Nanobody edits against the PqqA binding protein of Kluyvera intermedia

The nanobody covers a surface of the Kluyvera intermedia PqqA binding protein made of helices and adjoining loops, where acidic and polar residues lie among aromatic ones. The structures and binding effects described here are computed, not measured, and may be mistaken.

Target sequence: MKDNVIPAFRRGYRMQWEAAQDSHVVLYPEGMAKLNETAVAILELVDGKQDVAAIVATLDARFPDAGGVGDDVKEFLQSAIEQKWIQCREPE

Starting nanobody: EVQLVESGGGLVQPGRSLTLSCAASGFSISLTEVGWYRQAPGKQRELVAAIFITRTEYADSVKGRFTISRDNAKNSIYLQMNSLRPEDTALYYCAASRGLDDNPYWGQGTQVTVSS

Folding the sequences together gives this model.
Amino acid sequence: MKDNVIPAFRRGYRMQWEAAQDSHVVLYPEGMAKLNETAVAILELVDGKQDVAAIVATLDARFPDAGGVGDDVKEFLQSAIEQKWIQCREPE
Amino acid sequence: EVQLVESGGGLVQPGRSLTLSCAASGFSISLTEVGWYRQAPGKQRELVAAIFITRTEYADSVKGRFTISRDNAKNSIYLQMNSLRPEDTALYYCAASRGLDDNPYWGQGTQVTVSS
């Protein structure tokens, strides 16, 4: 996964806070999924505007004691692409 | 493949200490919520300690006696258990919340028995 691709939620998928679940969820056409802390930390930065490098830089600044999270973020985003929650586009 | 392998359990006398280890493979613990749970016979599995990056959480029953830590270079988490009591006797599980949703992976557990 290149650092300059821009992740975005696929059509019909979105993240929101769900009071009934007391957690963040991803909503999709057939249901919803509760999110773990890793998923929330990464997916809240998926806005269809910033690239992977910007997401990694934000998380590195937020969690300096994690020791660099770039590979973890890319691995997570690849899983989210495989599950069809998100897609990536190349910049113009 | 994701694996969590616990070790360090055993039989110890009350008041003594043990260190549990959990070696993770197939994923990095750096940006993963990981923790220790325990289950005594006939009881429900309960949280003992959890860590996400530097944030830690402890069950009230173990605060001041147990310390969770991690070593990213070894891809491992640890539970230092001091001042052990008979009520700490349980099967201790390592758990990791990896992936997209709130479905943790579990190790097979390591037995801790505190008895005279």
């Amino acid at each position: 996964m290149k650092d300059n691709v821009i992740p975005a939620f696929r059509r019909g998928y979105r993240m929101q806070w769900e009071a009934a679940q007391d957690s963040h969820v991803v909503l999709y056409p057939e249901g919803m999924a509760k999110l773990n802390e890793t998923a929330v930390a990464i997916l809240e930065l998926v806005d269809g505007k910033q690239d992977v490098a910007a997401i990694v830089a934000t998380l590195d600044a937020r969690f300096p004691d994690a020791g660099g999270v770039g590979d973890d973020v890319k691995e997570f985003l690849q899983s989210a692409i495989e599950q069809k929650w998100i897609q990536c586009r190349e910049p113009e | 493949e994701v694996q969590l392998v616990e070790s360090g359990g055993g039989l110890v006398q009350p008041g003594r200490s043990l260190t549990l280890s959990c070696a993770a493979s197939g994923f990095s613990i750096s940006l993963t919520e990981v923790g220790w749970y325990r289950q005594a016979p006939g009881k429900q599995r309960e949280l003992v300690a959890a860590i996400f990056i530097t944030r830690t959480e402890y069950a009230d029953s173990v605060k001041g006696r147990f310390t969770i830590s991690r070593d990213n270079a070894k891809n491992s988490i640890y539970l230092q258990m001091n001042s052990l009591r008979p009520e700490d006797t349980a099967l201790y599980y390592c758990a990791a919340s990896r992936g997209l949703d709130d479905n943790p992976y579990w190790g097979q557990g390591t037995q801790v028995t505190v008895s005279s």

Numbering is sequential along each chain. Each candidate is made from, and compared with, the current lead, which is initially the starting nanobody.

E33S, in CDR1, is predicted to destabilize the complex. The original glutamate lies against target E37, so removing a like charge might seem helpful, but the serine candidate cannot be placed reliably on the target. The glutamate's contact may matter more than the repulsion.

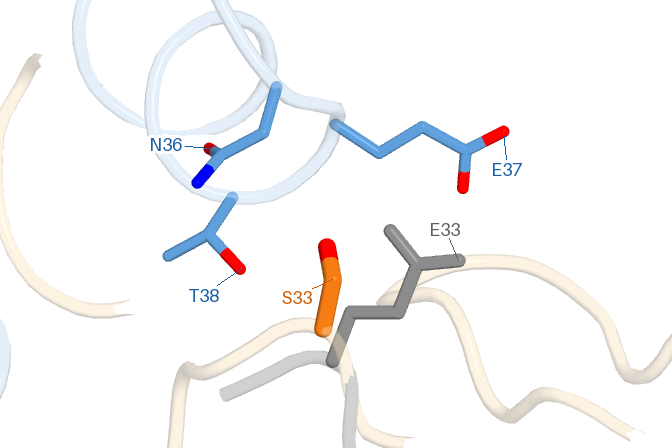
E33S near target N36, E37 and T38, with the old side chain gray, the new one orange and target residues blue. The close-ups each come from a single predicted structure, whose polar contacts are dashed; some don't hold up in repeat predictions, and the text doesn't count them.

S30K, in CDR1, leaves predicted stability about the same. Serine only grazes target A66 and D72, whereas lysine rests on A66 and hydrogen bonds to the G68 backbone. Nearby contacts are both gained and lost, perhaps cancelling out, and the edit is not kept.

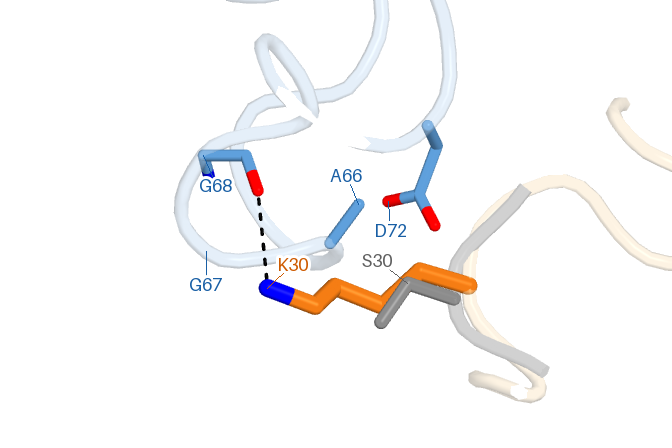
S30K with target A66, G67, G68 and D72.

S30Y is predicted to destabilize the complex. Serine's light contacts give way to an uncertain binding arrangement. Since lysine is tolerated here, the ring's rigid bulk is a likelier cause than length.

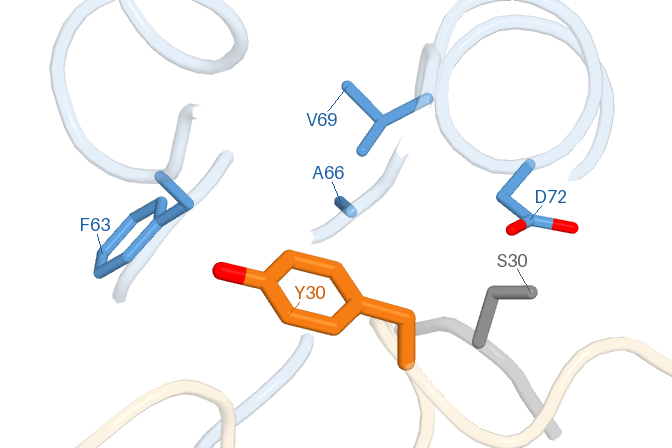
S30Y with target F63, A66, V69 and D72.

With D101M, in CDR3, predicted stability hardly changes. The backbone hydrogen bond to target N36 survives, and methionine adds nonpolar contact with target A33 and W85. This brings no evident benefit, so aspartate stays.

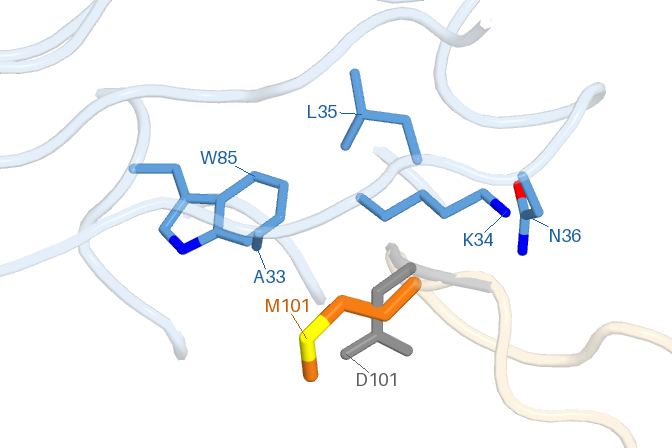
D101M with target A33 through N36 and W85.

Together, S30K, I53L, S97N and D102P are predicted to stabilize the complex slightly. Binder K30 hydrogen bonds to the backbone of target G67 and G68, a loop well suited to a long, flexible donor. In CDR2, L53 keeps isoleucine's contact with target F63 but loses D65 and A66. In CDR3, N97 still touches target N36 without the earlier backbone bond, and P102, having no amide hydrogen, gives up a backbone bond with target K34. No single edit can be credited, and all four enter the current lead.

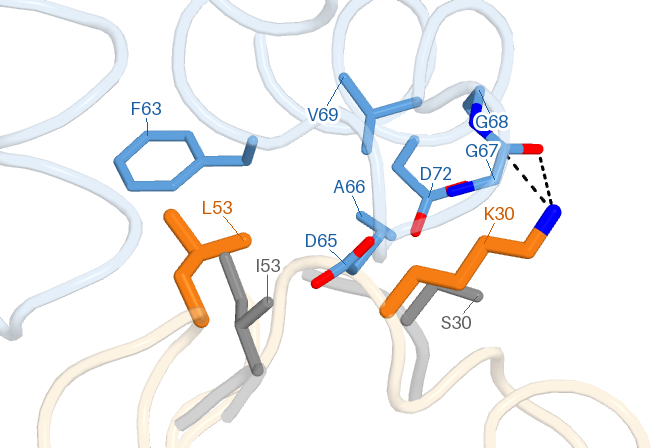
S30K and I53L with target F63, D65 through V69, and D72.

L100V, in CDR3, is predicted to be neutral. Like leucine, valine sits against target F76, A80, Q83 and W85, and it also meets S79. This largely hydrophobic patch appears to accept either side chain, and leucine stays.

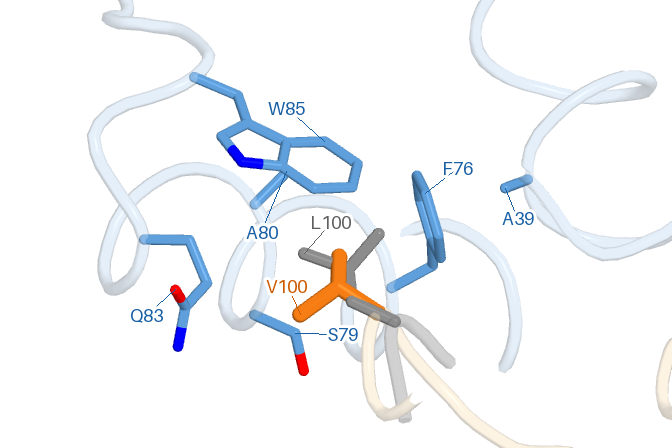
L100V with target F76, S79, A80, Q83 and W85.

F52I, in CDR2, makes little difference to predicted stability. Phenylalanine covers target E37, T38 and A41, while isoleucine reaches only E37. New hydrogen bonds from binder E33 to target N36 and the E37 backbone may compensate. The edit is not kept.

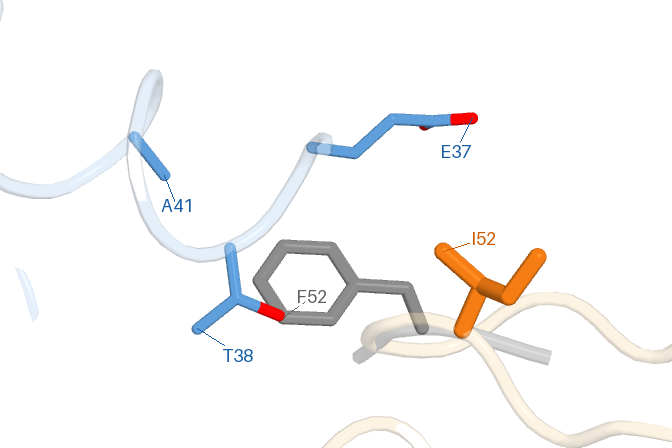
F52I with target E37, T38 and A41.

R98A, in CDR3, is predicted to stabilize the complex. It removes a salt bridge with target E75, and alanine only brushes target N36. However, binder N97 and D101 regain their backbone hydrogen bonds to N36, suggesting that the loop seats better without arginine. The edit joins the current lead.

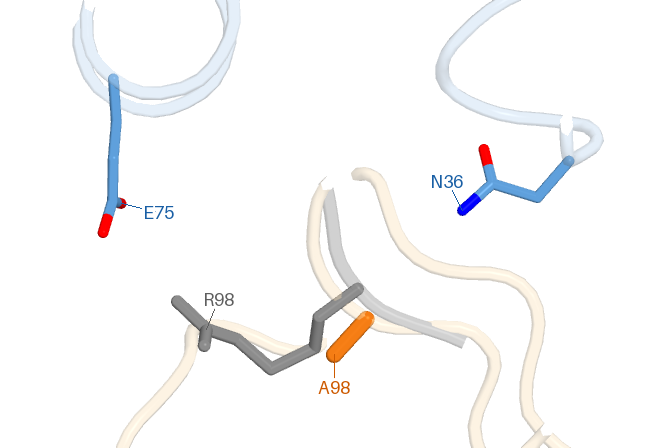
R98A with target N36 and E75.

For L31W, in CDR1, the prediction is essentially no change in stability. Tryptophan keeps leucine's contacts with target T38, I42 and D72 and spreads onto F63, A66, V69 and V73. The backbone bond to target T38 disappears, as does the bond from binder S28 to target D72, possibly offsetting the wider coverage. Leucine stays.

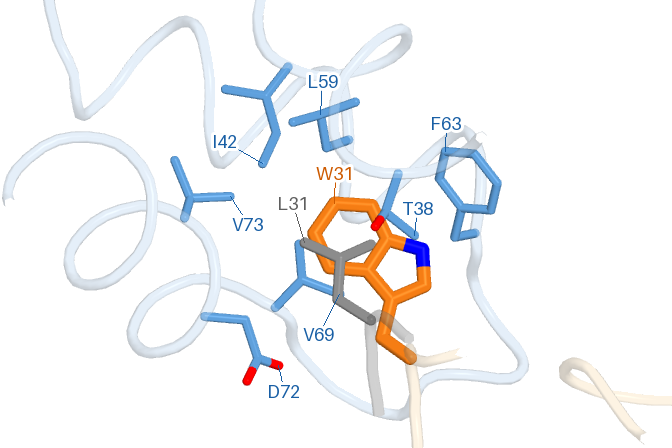
L31W with target T38, I42, F63, V69, D72 and V73.

L100F is predicted to destabilize the complex greatly. Leucine fits against target F76, S79, Q83 and W85, but the phenylalanine candidate has no dependable placement. Given that valine is tolerated, the ring is probably too large or too rigid for this patch.

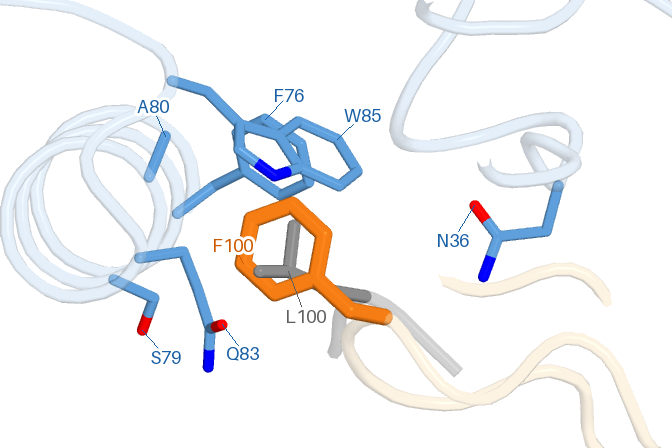
L100F with target F76, S79, A80, Q83 and W85.

Combining T32A, F52I, L100V and D101G gives a large predicted destabilization. The old residues touch the target around N36 to T38 and at the F76 and W85 patch, while the new contacts cannot be assigned. F52I and L100V are each neutral on an earlier lead, so suspicion falls on T32A, on glycine loosening CDR3, or on the combination.

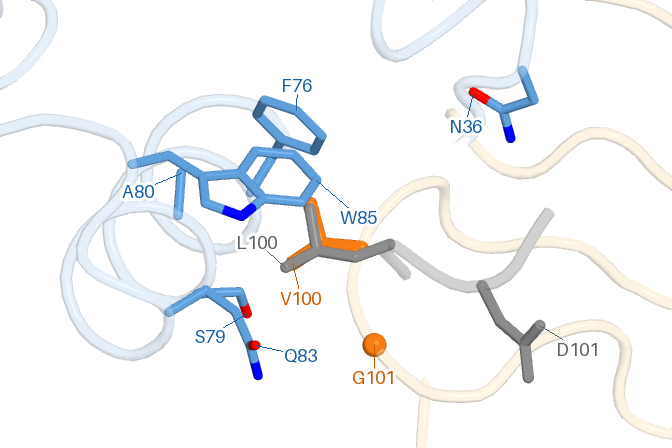
L100V and D101G with target N36, F76, Q83 and W85.

The candidate with L53V, R55K, N97S and G99I is predicted to destabilize the complex severely. In the current lead these positions supply contact with target F63, a salt bridge to E37 and backbone bonds to N36. No trustworthy arrangement emerges after the edits. Isoleucine in place of glycine could distort CDR3, but its effect is not isolated.

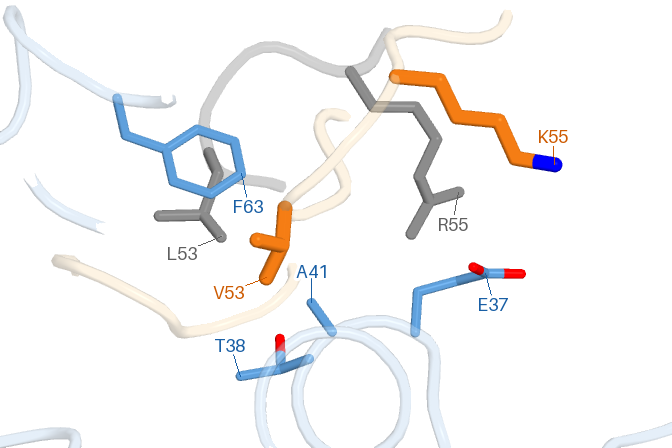
L53V and R55K with target E37, T38, A41 and F63, the old binder laid onto the new pose.

K30L, F52K, R55H and P102A together are predicted to be strongly destabilizing. They remove the amine that bonds to the target G68 backbone, the ring over target E37 and T38, the arginine paired with E37 and the proline against target K34. Any of these losses could matter, and the resulting structure is too uncertain to separate them.

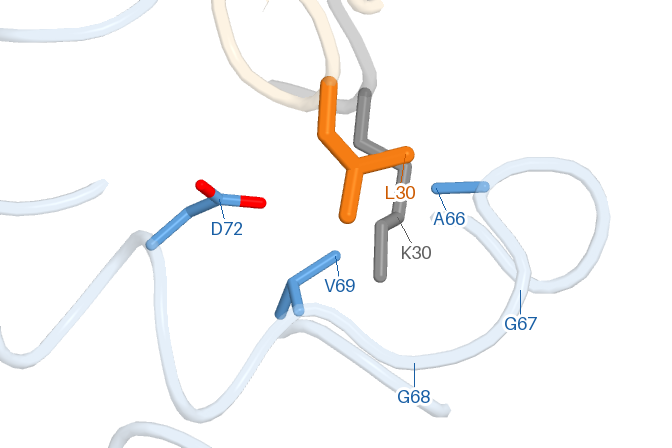
K30L with target A66 through V69 and D72.

L53Y, in CDR2, is predicted to stabilize the complex. Leucine touches only target F63, whereas tyrosine lies across F63, D65 and A66 and hydrogen bonds to the D65 backbone. A ring with a polar tip seems to suit a loop offering both an aromatic partner and accessible backbone. Binder L31 and F52 also gain contact with target F63, although L31 loses others. The current lead takes on the tyrosine.

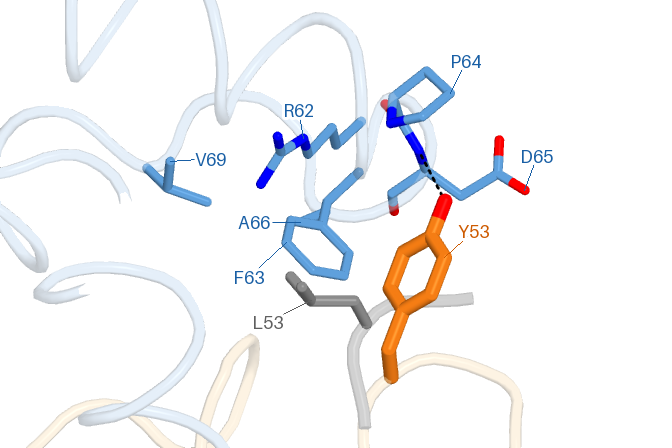
L53Y with target R62 through A66 and V69.

S28K, in CDR1, brings a slight predicted destabilization. Serine hydrogen bonds to target D72, while lysine scarcely meets it despite the opposite charge. A short, well-placed donor appears more useful here.

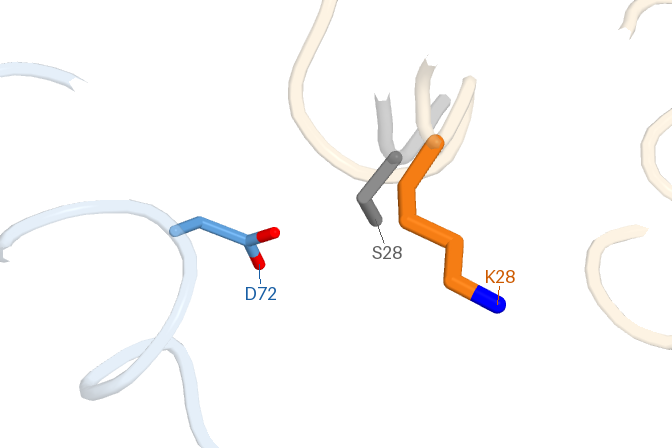
S28K with target D72.

S28K, F52V, N97R and A98L are jointly predicted to destabilize the complex greatly. The old residues bond to target D72 and N36 and cover E37 and F63, and the edited nanobody finds no reliable position. S28K alone costs little, so the other edits or their combination probably account for most of the loss.

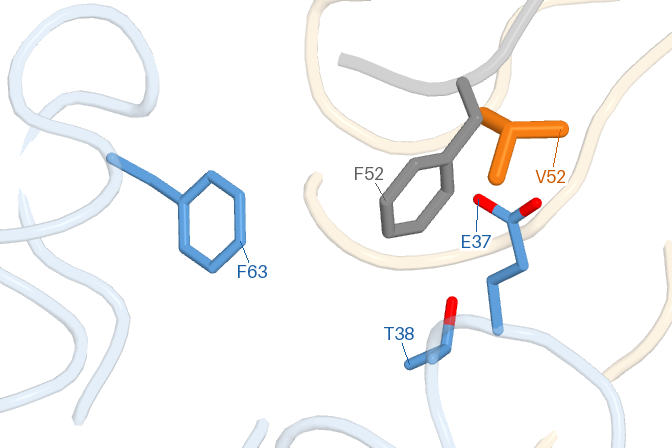
F52V with target E37, T38 and F63.

L100V, repeated on the current lead, leaves predicted stability about level. Both side chains meet target F76, S79, A80, Q83 and W85. Elsewhere, target D72 trades a salt bridge with binder K30 for a bond to the binder L31 backbone. Leucine is retained.

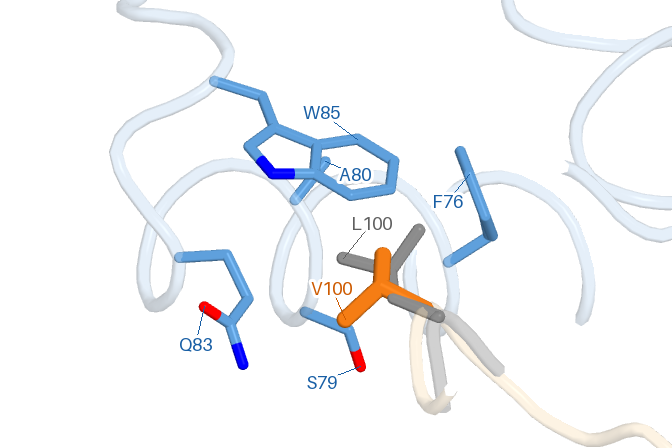
L100V with target F76, S79, A80, Q83 and W85.

A98L alone is predicted to stabilize the complex slightly. Leucine, like alanine, only skims target N36, so its own contacts do not explain the gain. Binder E33 picks up a hydrogen bond to the target E37 backbone, which may reflect a small shift in seating. The edit is kept.

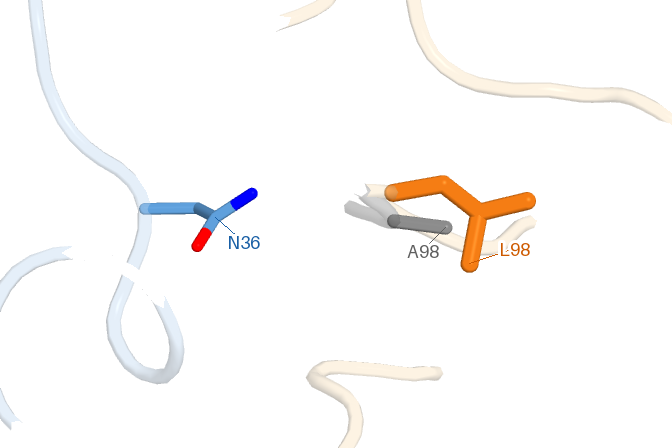
A98L with target N36.

The best design overall carries S30K, I53Y, S97N, R98L and D102P. Its complex is predicted to be far more stable than the starting one, with moderate confidence in the modelled interface.

Final nanobody: EVQLVESGGGLVQPGRSLTLSCAASGFSIKLTEVGWYRQAPGKQRELVAAIFYTRTEYADSVKGRFTISRDNAKNSIYLQMNSLRPEDTALYYCAANLGLDPNPYWGQGTQVTVSS

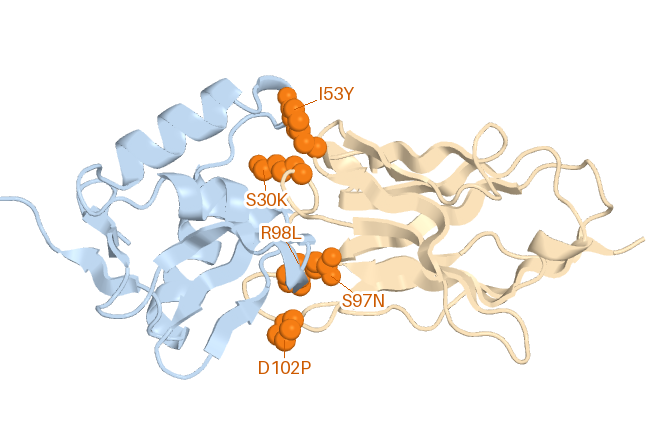
The whole final complex, with the target pale blue, the binder pale orange and side chains that differ from the start as orange spheres.

The predictions favor a binder that engages three parts of this target. Along the target stretch from F63 to D72, they favor tyrosine at binder position 53, which combines ring contact with a backbone hydrogen bond. Lysine at 30 reaches the same stretch, though it is neutral alone. Leucine suffices at 31, and serine is slightly preferred to lysine at 28.

Around target N36 to T38, the favored binder keeps E33, a hydrophobic residue at 52, the R55 salt bridge and backbone bonds from N97 and G99, although positions 55, 97 and 99 are never varied alone. Alanine or leucine at 98 fares better than arginine, even at the cost of a salt bridge. At the target's F76 and W85 patch, binder position 100 calls for a compact aliphatic residue, leucine or valine.

The predictions argue against tyrosine at binder position 30, serine at 33 and especially phenylalanine at 100. They also suggest caution in changing several interface residues at once, and in assuming that added contacts alone make a design better.